Shaping a nanobody against an Acinetobacter acetyltransferase

The target is an acetyltransferase from Acinetobacter, or possibly one domain of it. The site is a mostly helical surface, bordered by loops and a stretch of strand, where hydrophobic and charged side chains sit together.

The target sequence: MAYFSLSFKEVTLNPEKVSRTLIRKLDGFSKHATTVKAFLIGQIGKNSLVADNPLCLQDILKEAYNAIAQAQALVGGRIVILECEDTPKLIELYERHGYKILEIAEESSLKTMYTSIIE

The starting design, a nanobody of 123 residues: QVKLEESGGGSVQAGGSLRLSCAASGHTDNYLSMGWFRQVPGKEREGVARIYSIIGQRWYADSVRDRFTISQDNAKNTVYLQMNSLKLEDTAIYYCTLELLNPDDVSRRNYVWGQGTQVTVSS

In silico complex, binder last:
Amino acid sequence: MAYFSLSFKEVTLNPEKVSRTLIRKLDGFSKHATTVKAFLIGQIGKNSLVADNPLCLQDILKEAYNAIAQAQALVGGRIVILECEDTPKLIELYERHGYKILEIAEESSLKTMYTSIIE
Amino acid sequence: QVKLEESGGGSVQAGGSLRLSCAASGHTDNYLSMGWFRQVPGKEREGVARIYSIIGQRWYADSVRDRFTISQDNAKNTVYLQMNSLKLEDTAIYYCTLELLNPDDVSRRNYVWGQGTQVTVSS
């Protein structure tokens, strides 16, 4: 079983690259927000098992989402984020699972990707 | 082998509504998403709506946003496309699709396609 961590944190958006329409969707209240709260699935982008066997990602995400559903009942939350290596294969893999690149203000060698858990 | 069976197409006047259904049979417990493409004869297929299997996140083409709603039956491998406020330009053959992960090349989309169902919107 691959390991992951779960945390709930604020992420600062890059206002030059994230549209006001997307900000309002991510924040749920304001199209002028500069930070959004998100569930972070940590250590998943460093997991060599996912890079070596893409099929296992579904199982990892199922476990992570089960934990997030329980946490959401207690603390709320609209989006899930993860950080992955900036390689085309991994980015495409997460895109197949419905993630998109989220442009954040913090510079990093990792890419932040998101998906929404609120309709 | 996964098979898709579409239903619910037909003719309707502009402003009307239709509901498409798509049932998947066969081995489907590891699919990524189900959704709909449409094609006007002589044009390329375009994506319409998609729902992802694990948490049910949804995607819509801009042309149908706020008019179409995709949903799924929690107990079945069935998705529905509720099409409201239909316009003449929504006339097309609608194809249900089911996406499987291609583990050899994750950048390649691997779709199973239904037979297609005609939707015709008249004024």
């Amino acid at each position: 079983m691959a390991y992951f961590s779960l945390s709930f944190k604020e992420v600062t958006l890059n206002p030059e690259k994230v549209s006001r329409t997307l900000i309002r969707k991510l924040d749920g209240f304001s199209k002028h927000a500069t930070t959004v709260k998100a569930f972070l699935i940590g250590q998943i982008g460093k997991n060599s098992l996912v890079a070596d066997n893409p099929l296992c990602l579904q199982d990892i995400l199922k476990e992570a989402y089960n934990a997030i559903a329980q946490a959401q009942a207690l603390v709320g939350g609209r989006i899930v984020i993860l950080e992955c290596e900036d390689t085309p294969k991994l980015i495409e893999l997460y895109e197949r699972h419905g993630y998109k690149i989220l442009e954040i203000a913090e510079e990093s060698s990792l890419k932040t990707m998101y998906t929404s858990i609120i309709e | 082998q996964v098979k898709l069976e579409e239903s619910g197409g037909g003719s309707v006047q502009a402003g009307g509504s239709l509901r498409l259904s798509c049932a998947a049979s066969g081995h489907t417990d590891n699919y990524l998403s189900m959704g709909w493409f449409r094609q006007v004869p002589g044009k390329e297929r375009e994506g319409v709506a998609r729902i992802y299997s694990i948490i049910g996140q949804r995607w819509y083409a801009d042309s149908v946003r706020d008019r179409f709603t995709i949903s799924q039956d929690n107990a079945k491998n069935t998705v529905y496309l509720q099409m409201n406020s239909l316009k003449l330009e929504d006339t097309a053959i609608y194809y249900c699709t089911l996406e499987l992960l291609n583990p050899d090349d994750v950048s390649r989309r691997n779709y199973v396609w239904g037979q297609g169902t005609q939707v015709t919107v008249s004024s």

Numbering runs sequentially along each chain, without an antibody numbering scheme. Every structure and effect on binding here comes from computation rather than experiment. Each variant is made from the working design, the best so far, and compared with it.

The first variant changes the binder's leucine 32 to asparagine and arginine 58 to tyrosine, and it behaves as a badly compromised binder in the prediction. Leu32, in CDR1, rests against the target's Arg96 and His97, while Arg58, in CDR2, lies against its Glu119. The variant has no reliable placement on the target. Losing a hydrophobic surface or a positive charge near a glutamate could each hurt, but the two cannot be separated here.

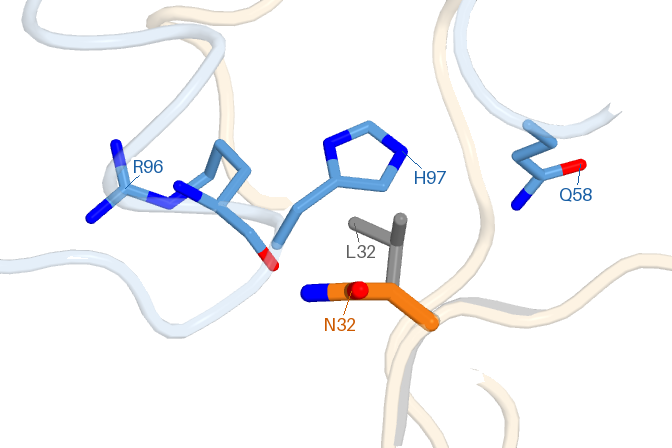
Leucine 32 to asparagine, overlaid on the earlier pose near Gln58, Arg96 and His97, with the old side chain gray, the new one orange and target residues blue. In every panel, a dashed line is a polar contact in that particular model; only those that persist from model to model count as bonds in the text.

Changing serine 107 to phenylalanine in CDR3 is predicted to reduce affinity sharply. The small serine touches the target's Glu92, and with the ring in its place the model finds no convincing complex. The loop, as it stands, may not accommodate that bulk.

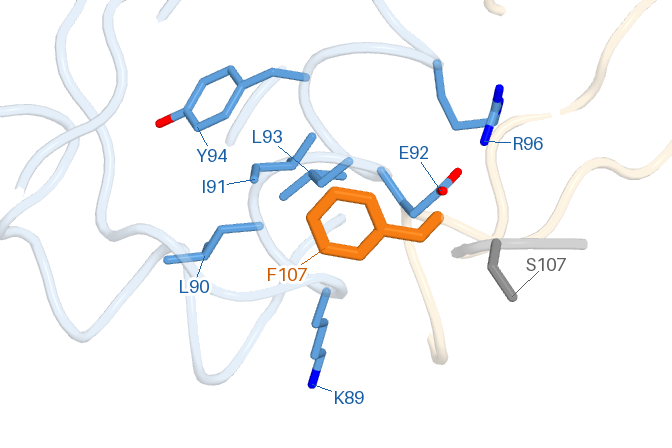
Serine 107 to phenylalanine, overlaid on the earlier pose near the target's Lys89, Leu90, Glu92 and Leu93.

The thing to know about valine 106 to asparagine is that it greatly weakens the modelled interaction. This CDR3 valine nestles among the target's Pro54, Lys89, Glu92 and Leu93, and its backbone hydrogen-bonds to Arg96. No dependable pose emerges for the variant, plausibly because a polar amide is a poor partner for proline and leucine.

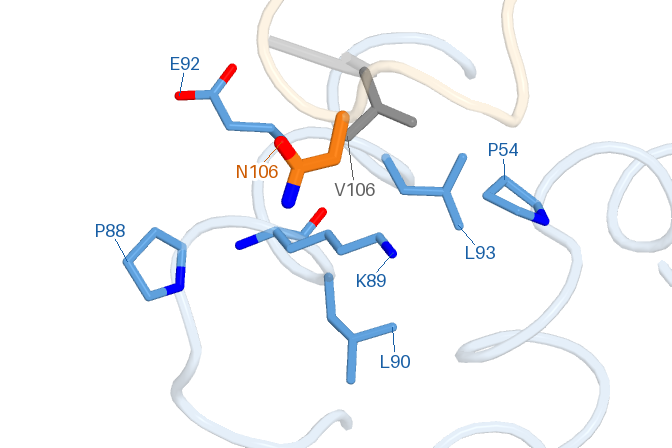
Valine 106 to asparagine, overlaid on the earlier pose near the target's Pro54, Lys89, Glu92 and Leu93.

With glutamate 99 changed to glutamine, the nanobody comes out as a far poorer predicted binder. Glu99, in CDR3, forms a salt bridge with the target's Arg96. Glutamine keeps nearly the same shape without the charge, and its failure to dock convincingly suggests that the charge matters.

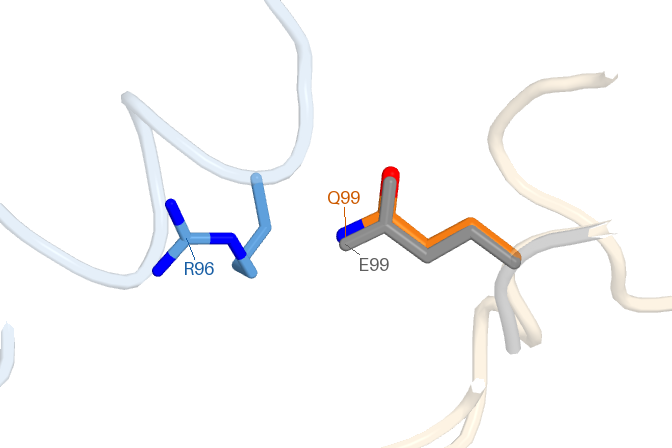
Glutamate 99 to glutamine, overlaid on the earlier pose beside the target's Arg96.

Leucine 101 to valine together with arginine 109 to proline, both in CDR3, is predicted to enhance affinity. Leu101 reaches the target's Pro54, Leu55, Leu93 and Arg96, whereas the shorter valine touches only Leu55. Arg109 holds a positive charge close to the target's Arg96, and proline keeps the contact without that charge. Elsewhere, the target's Lys89 trades the binder's Val106 for Ser107, and binder residues Leu32 and Pro103 lose contact with His97 and Leu55, respectively. Relief of repulsion could outweigh the lost packing, though neither change is tested alone. Both enter the working design.

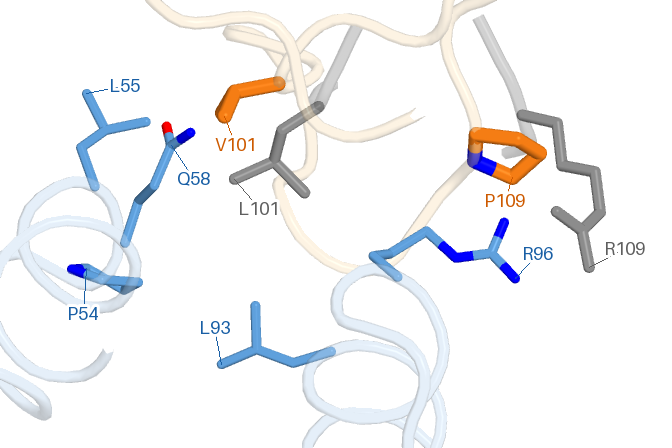
Leucine 101 to valine and arginine 109 to proline, with the target's Pro54, Leu55, Leu93 and Arg96.

Serine 107 to threonine weakens the computed interaction considerably. Serine now touches the target's Lys89 and Glu92; threonine keeps only Lys89, while the binder's Leu32 regains the target's His97. These small shifts do not explain so large a drop.

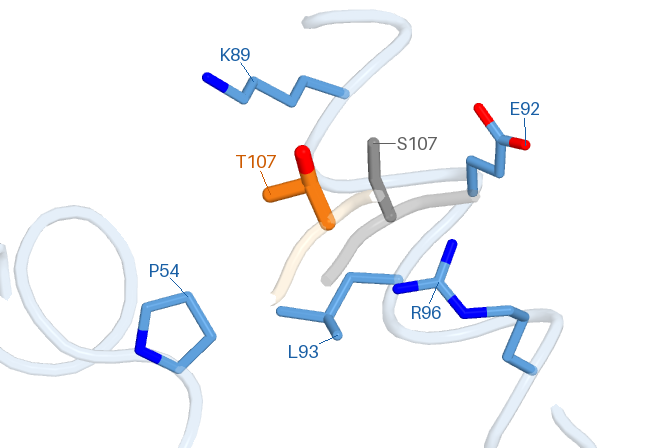
Serine 107 to threonine, with the target's Lys89, Glu92 and Leu93.

The variant combining glutamine 57 to leucine with serine 107 to glutamate is modelled as a severely compromised binder. Gln57, in CDR2, hydrogen-bonds to the target's Thr115, which a leucine side chain cannot do, and glutamate at 107 could bring a like charge near the target's Glu92. With no trustworthy pose, either remains a suspect.

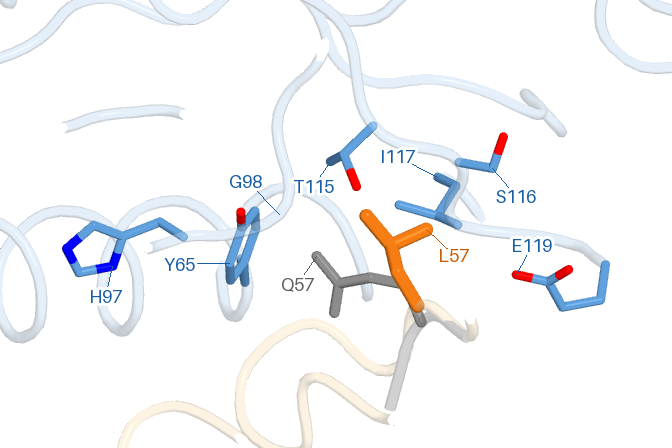
Glutamine 57 to leucine, overlaid on the earlier pose near the target's Tyr65, His97 and Thr115.

Compared with the working design, glutamate 99 to leucine is expected to lower affinity steeply. The salt bridge to the target's Arg96 is again impossible, and again no credible complex forms. A polar and a hydrophobic replacement both fare badly, which points to the negative charge they lack.

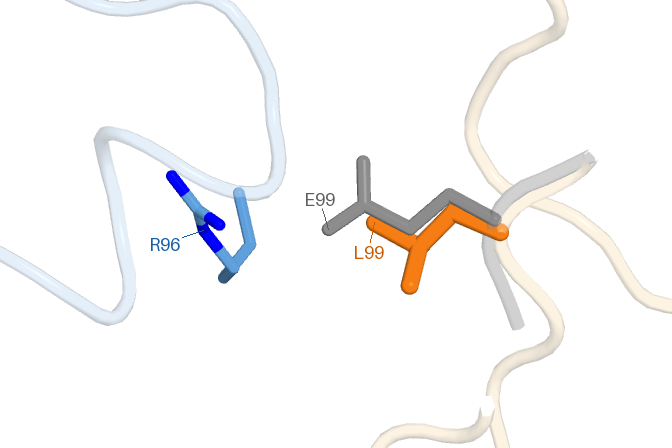
Glutamate 99 to leucine, overlaid on the earlier pose beside the target's Arg96.

Serine 107 to phenylalanine, now made alongside Val101 and Pro109, strengthens the predicted interaction. Where serine meets the target's Lys89 and Glu92, the ring lies against Leu49, Lys89, Leu90 and Leu93, and the residue's backbone hydrogen-bonds to Arg96. Three leucines and a lysine's hydrocarbon stem make natural company for an aromatic ring. The binder also gains contacts from Leu32 to the target's His97 and from Ile54 to its Leu61, plus a hydrogen bond from Tyr52 to its Glu95 backbone.

This same change did badly in the starting design, so its value depends on the changes at 101 and 109, one or both. Perhaps the shorter valine frees room near the target's Leu93, or proline reshapes the loop. Phe107 joins the working design.

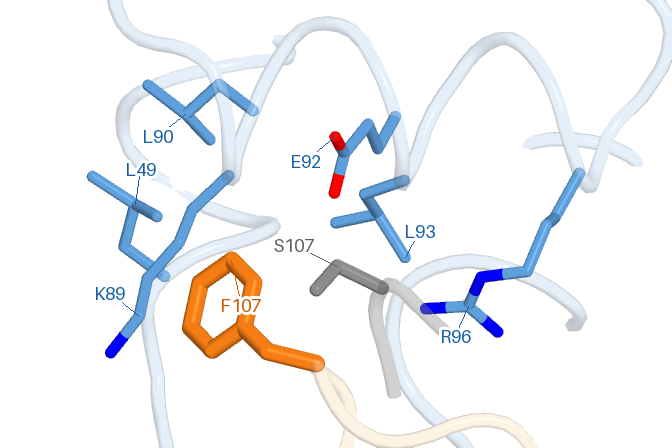
Serine 107 to phenylalanine, with the target's Leu49, Lys89, Leu90, Leu93 and Arg96.

Changing isoleucine 54 to tryptophan and glutamine 57 to asparagine gives a much worse predicted binder. Ile54, in CDR2, fits against the target's helical Gln58, Leu61, Lys62 and Tyr65. Tryptophan may be too large there, and asparagine may be too short to reach the target's Thr115, but the variant's placement is too uncertain to tell.

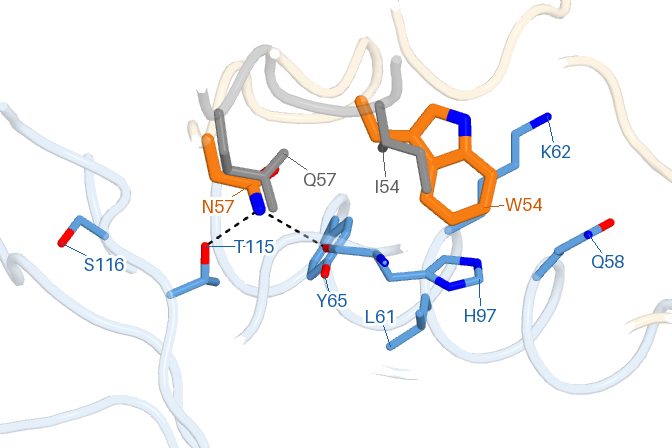
Isoleucine 54 to tryptophan and glutamine 57 to asparagine, with the target's Gln58, Leu61, Lys62, Tyr65 and Thr115.

Arginine 58 to glutamine is predicted to reduce affinity. Both side chains only graze the target's Glu119, but the binder's Ile54 loses its contact with the target's Gln58. The arginine may supply a useful attraction to the glutamate even without close packing.

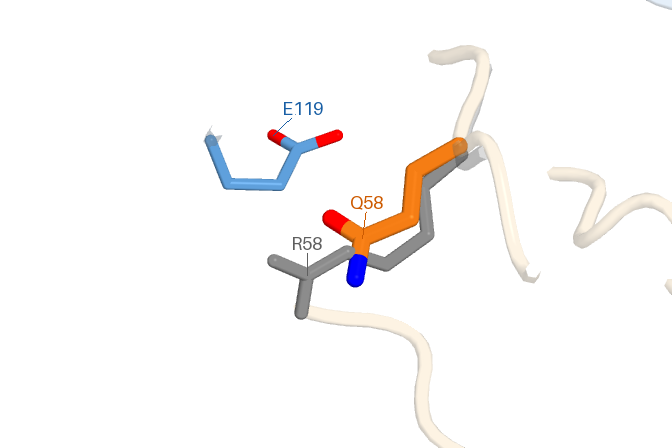
Arginine 58 to glutamine, beside the target's Glu119.

The thing to know about isoleucine 55 to serine is that it markedly weakens the modelled interaction. This CDR2 isoleucine leans on the target's Tyr65, and the serine variant finds no settled position. A small hydroxyl side chain probably cannot replace that hydrophobic cover for the ring.

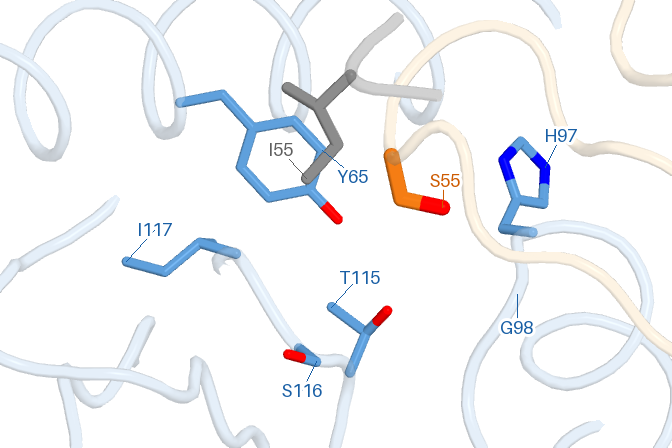
Isoleucine 55 to serine, with the target's Tyr65, His97 and Thr115.

The variant with isoleucine 55 to proline and phenylalanine 107 back to serine behaves as a heavily compromised binder in the model. It gives up both the isoleucine against the target's Tyr65 and the ring among its leucines, and yields no reliable pose. Proline might also distort CDR2, though its share of the damage is unknown.

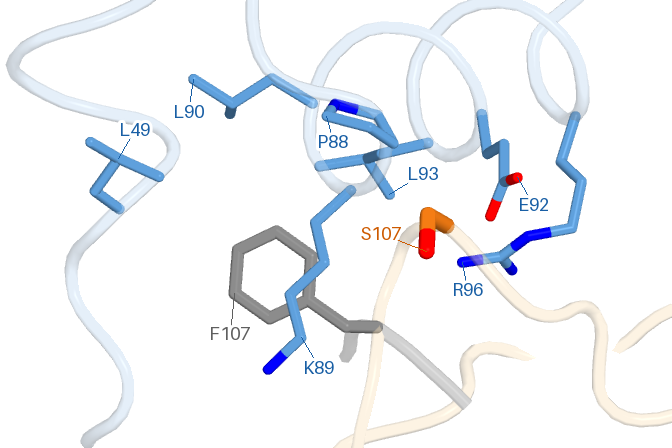
Phenylalanine 107 to serine, overlaid on the earlier pose near the target's Leu49, Lys89, Leu90 and Leu93.

Tyrosine 52 to lysine is expected to cut affinity drastically. Tyr52, in CDR2, lies along the target's Arg96, His97 and Gly98 and hydrogen-bonds to the backbone of Glu95. The lysine variant cannot be placed with confidence, likely because it loses the flat ring and its hydroxyl, and perhaps because it adds positive charge near Arg96.

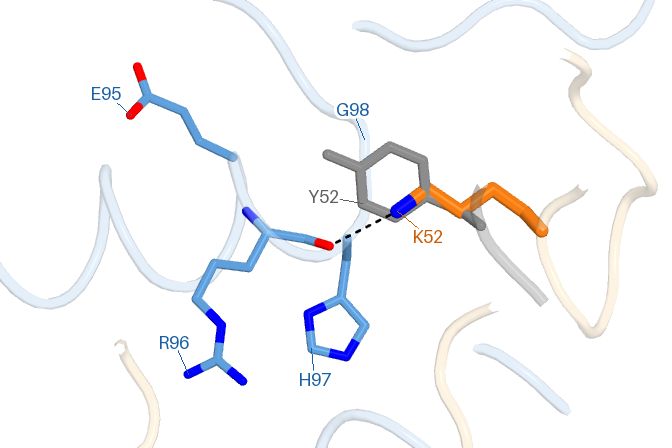
Tyrosine 52 to lysine, with the target's Glu95, Arg96, His97 and Gly98.

Leucine 32 to histidine with tyrosine 52 to alanine greatly weakens the computed interaction. Leu32 now touches the target's Gln58 and His97, so both changes disturb the cover over His97, and no convincing complex results. Losing the tyrosine ring could be enough, but the histidine may contribute too.

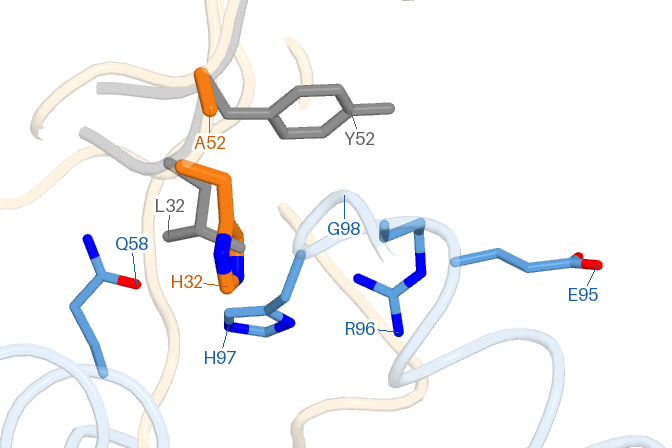
Tyrosine 52 to alanine and leucine 32 to histidine, overlaid on the earlier pose near the target's Gln58, Glu95, Arg96 and His97.

The best design overall carries leucine 101 to valine, serine 107 to phenylalanine and arginine 109 to proline. It is predicted to bind far better than the start, with moderate confidence in the modelled interface.

Its sequence: QVKLEESGGGSVQAGGSLRLSCAASGHTDNYLSMGWFRQVPGKEREGVARIYSIIGQRWYADSVRDRFTISQDNAKNTVYLQMNSLKLEDTAIYYCTLELVNPDDVFRPNYVWGQGTQVTVSS

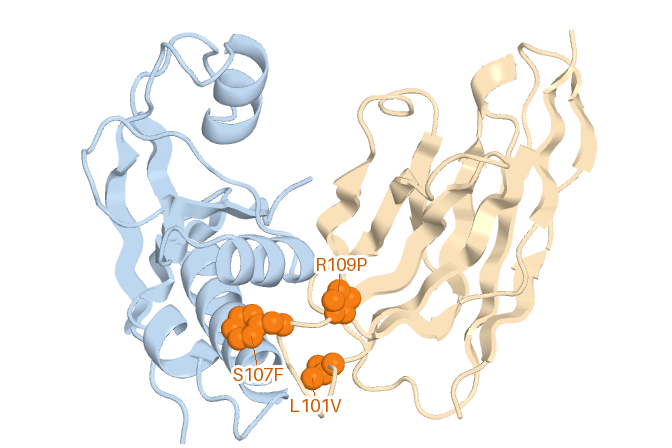
The final complex, with the target pale blue, the binder pale orange and the side chains that differ from the start as orange spheres.

The predictions favor a binder organized around the target's Arg96. That means a negative side chain at binder position 99, backbone hydrogen bonds from 106 and 107, and apparently no positive charge at 109. They favor a hydrophobic valine at 106 and a phenylalanine at 107 against the target's Leu49, Leu90 and Leu93, with the ring paying off only in the loop that carries Val101 and Pro109.

In CDR2, they favor tyrosine at 52 along the target's Glu95 to Gly98, isoleucine at 55 against its Tyr65, and arginine at 58 near its Glu119. Leu32, Ile54 and Gln57 of the binder also look worth keeping, although they are only ever changed in pairs with other residues. The changes to avoid, by these predictions, are neutralizing 99, putting polar side chains at 55 or 106, using threonine at 107 and removing the ring at 52.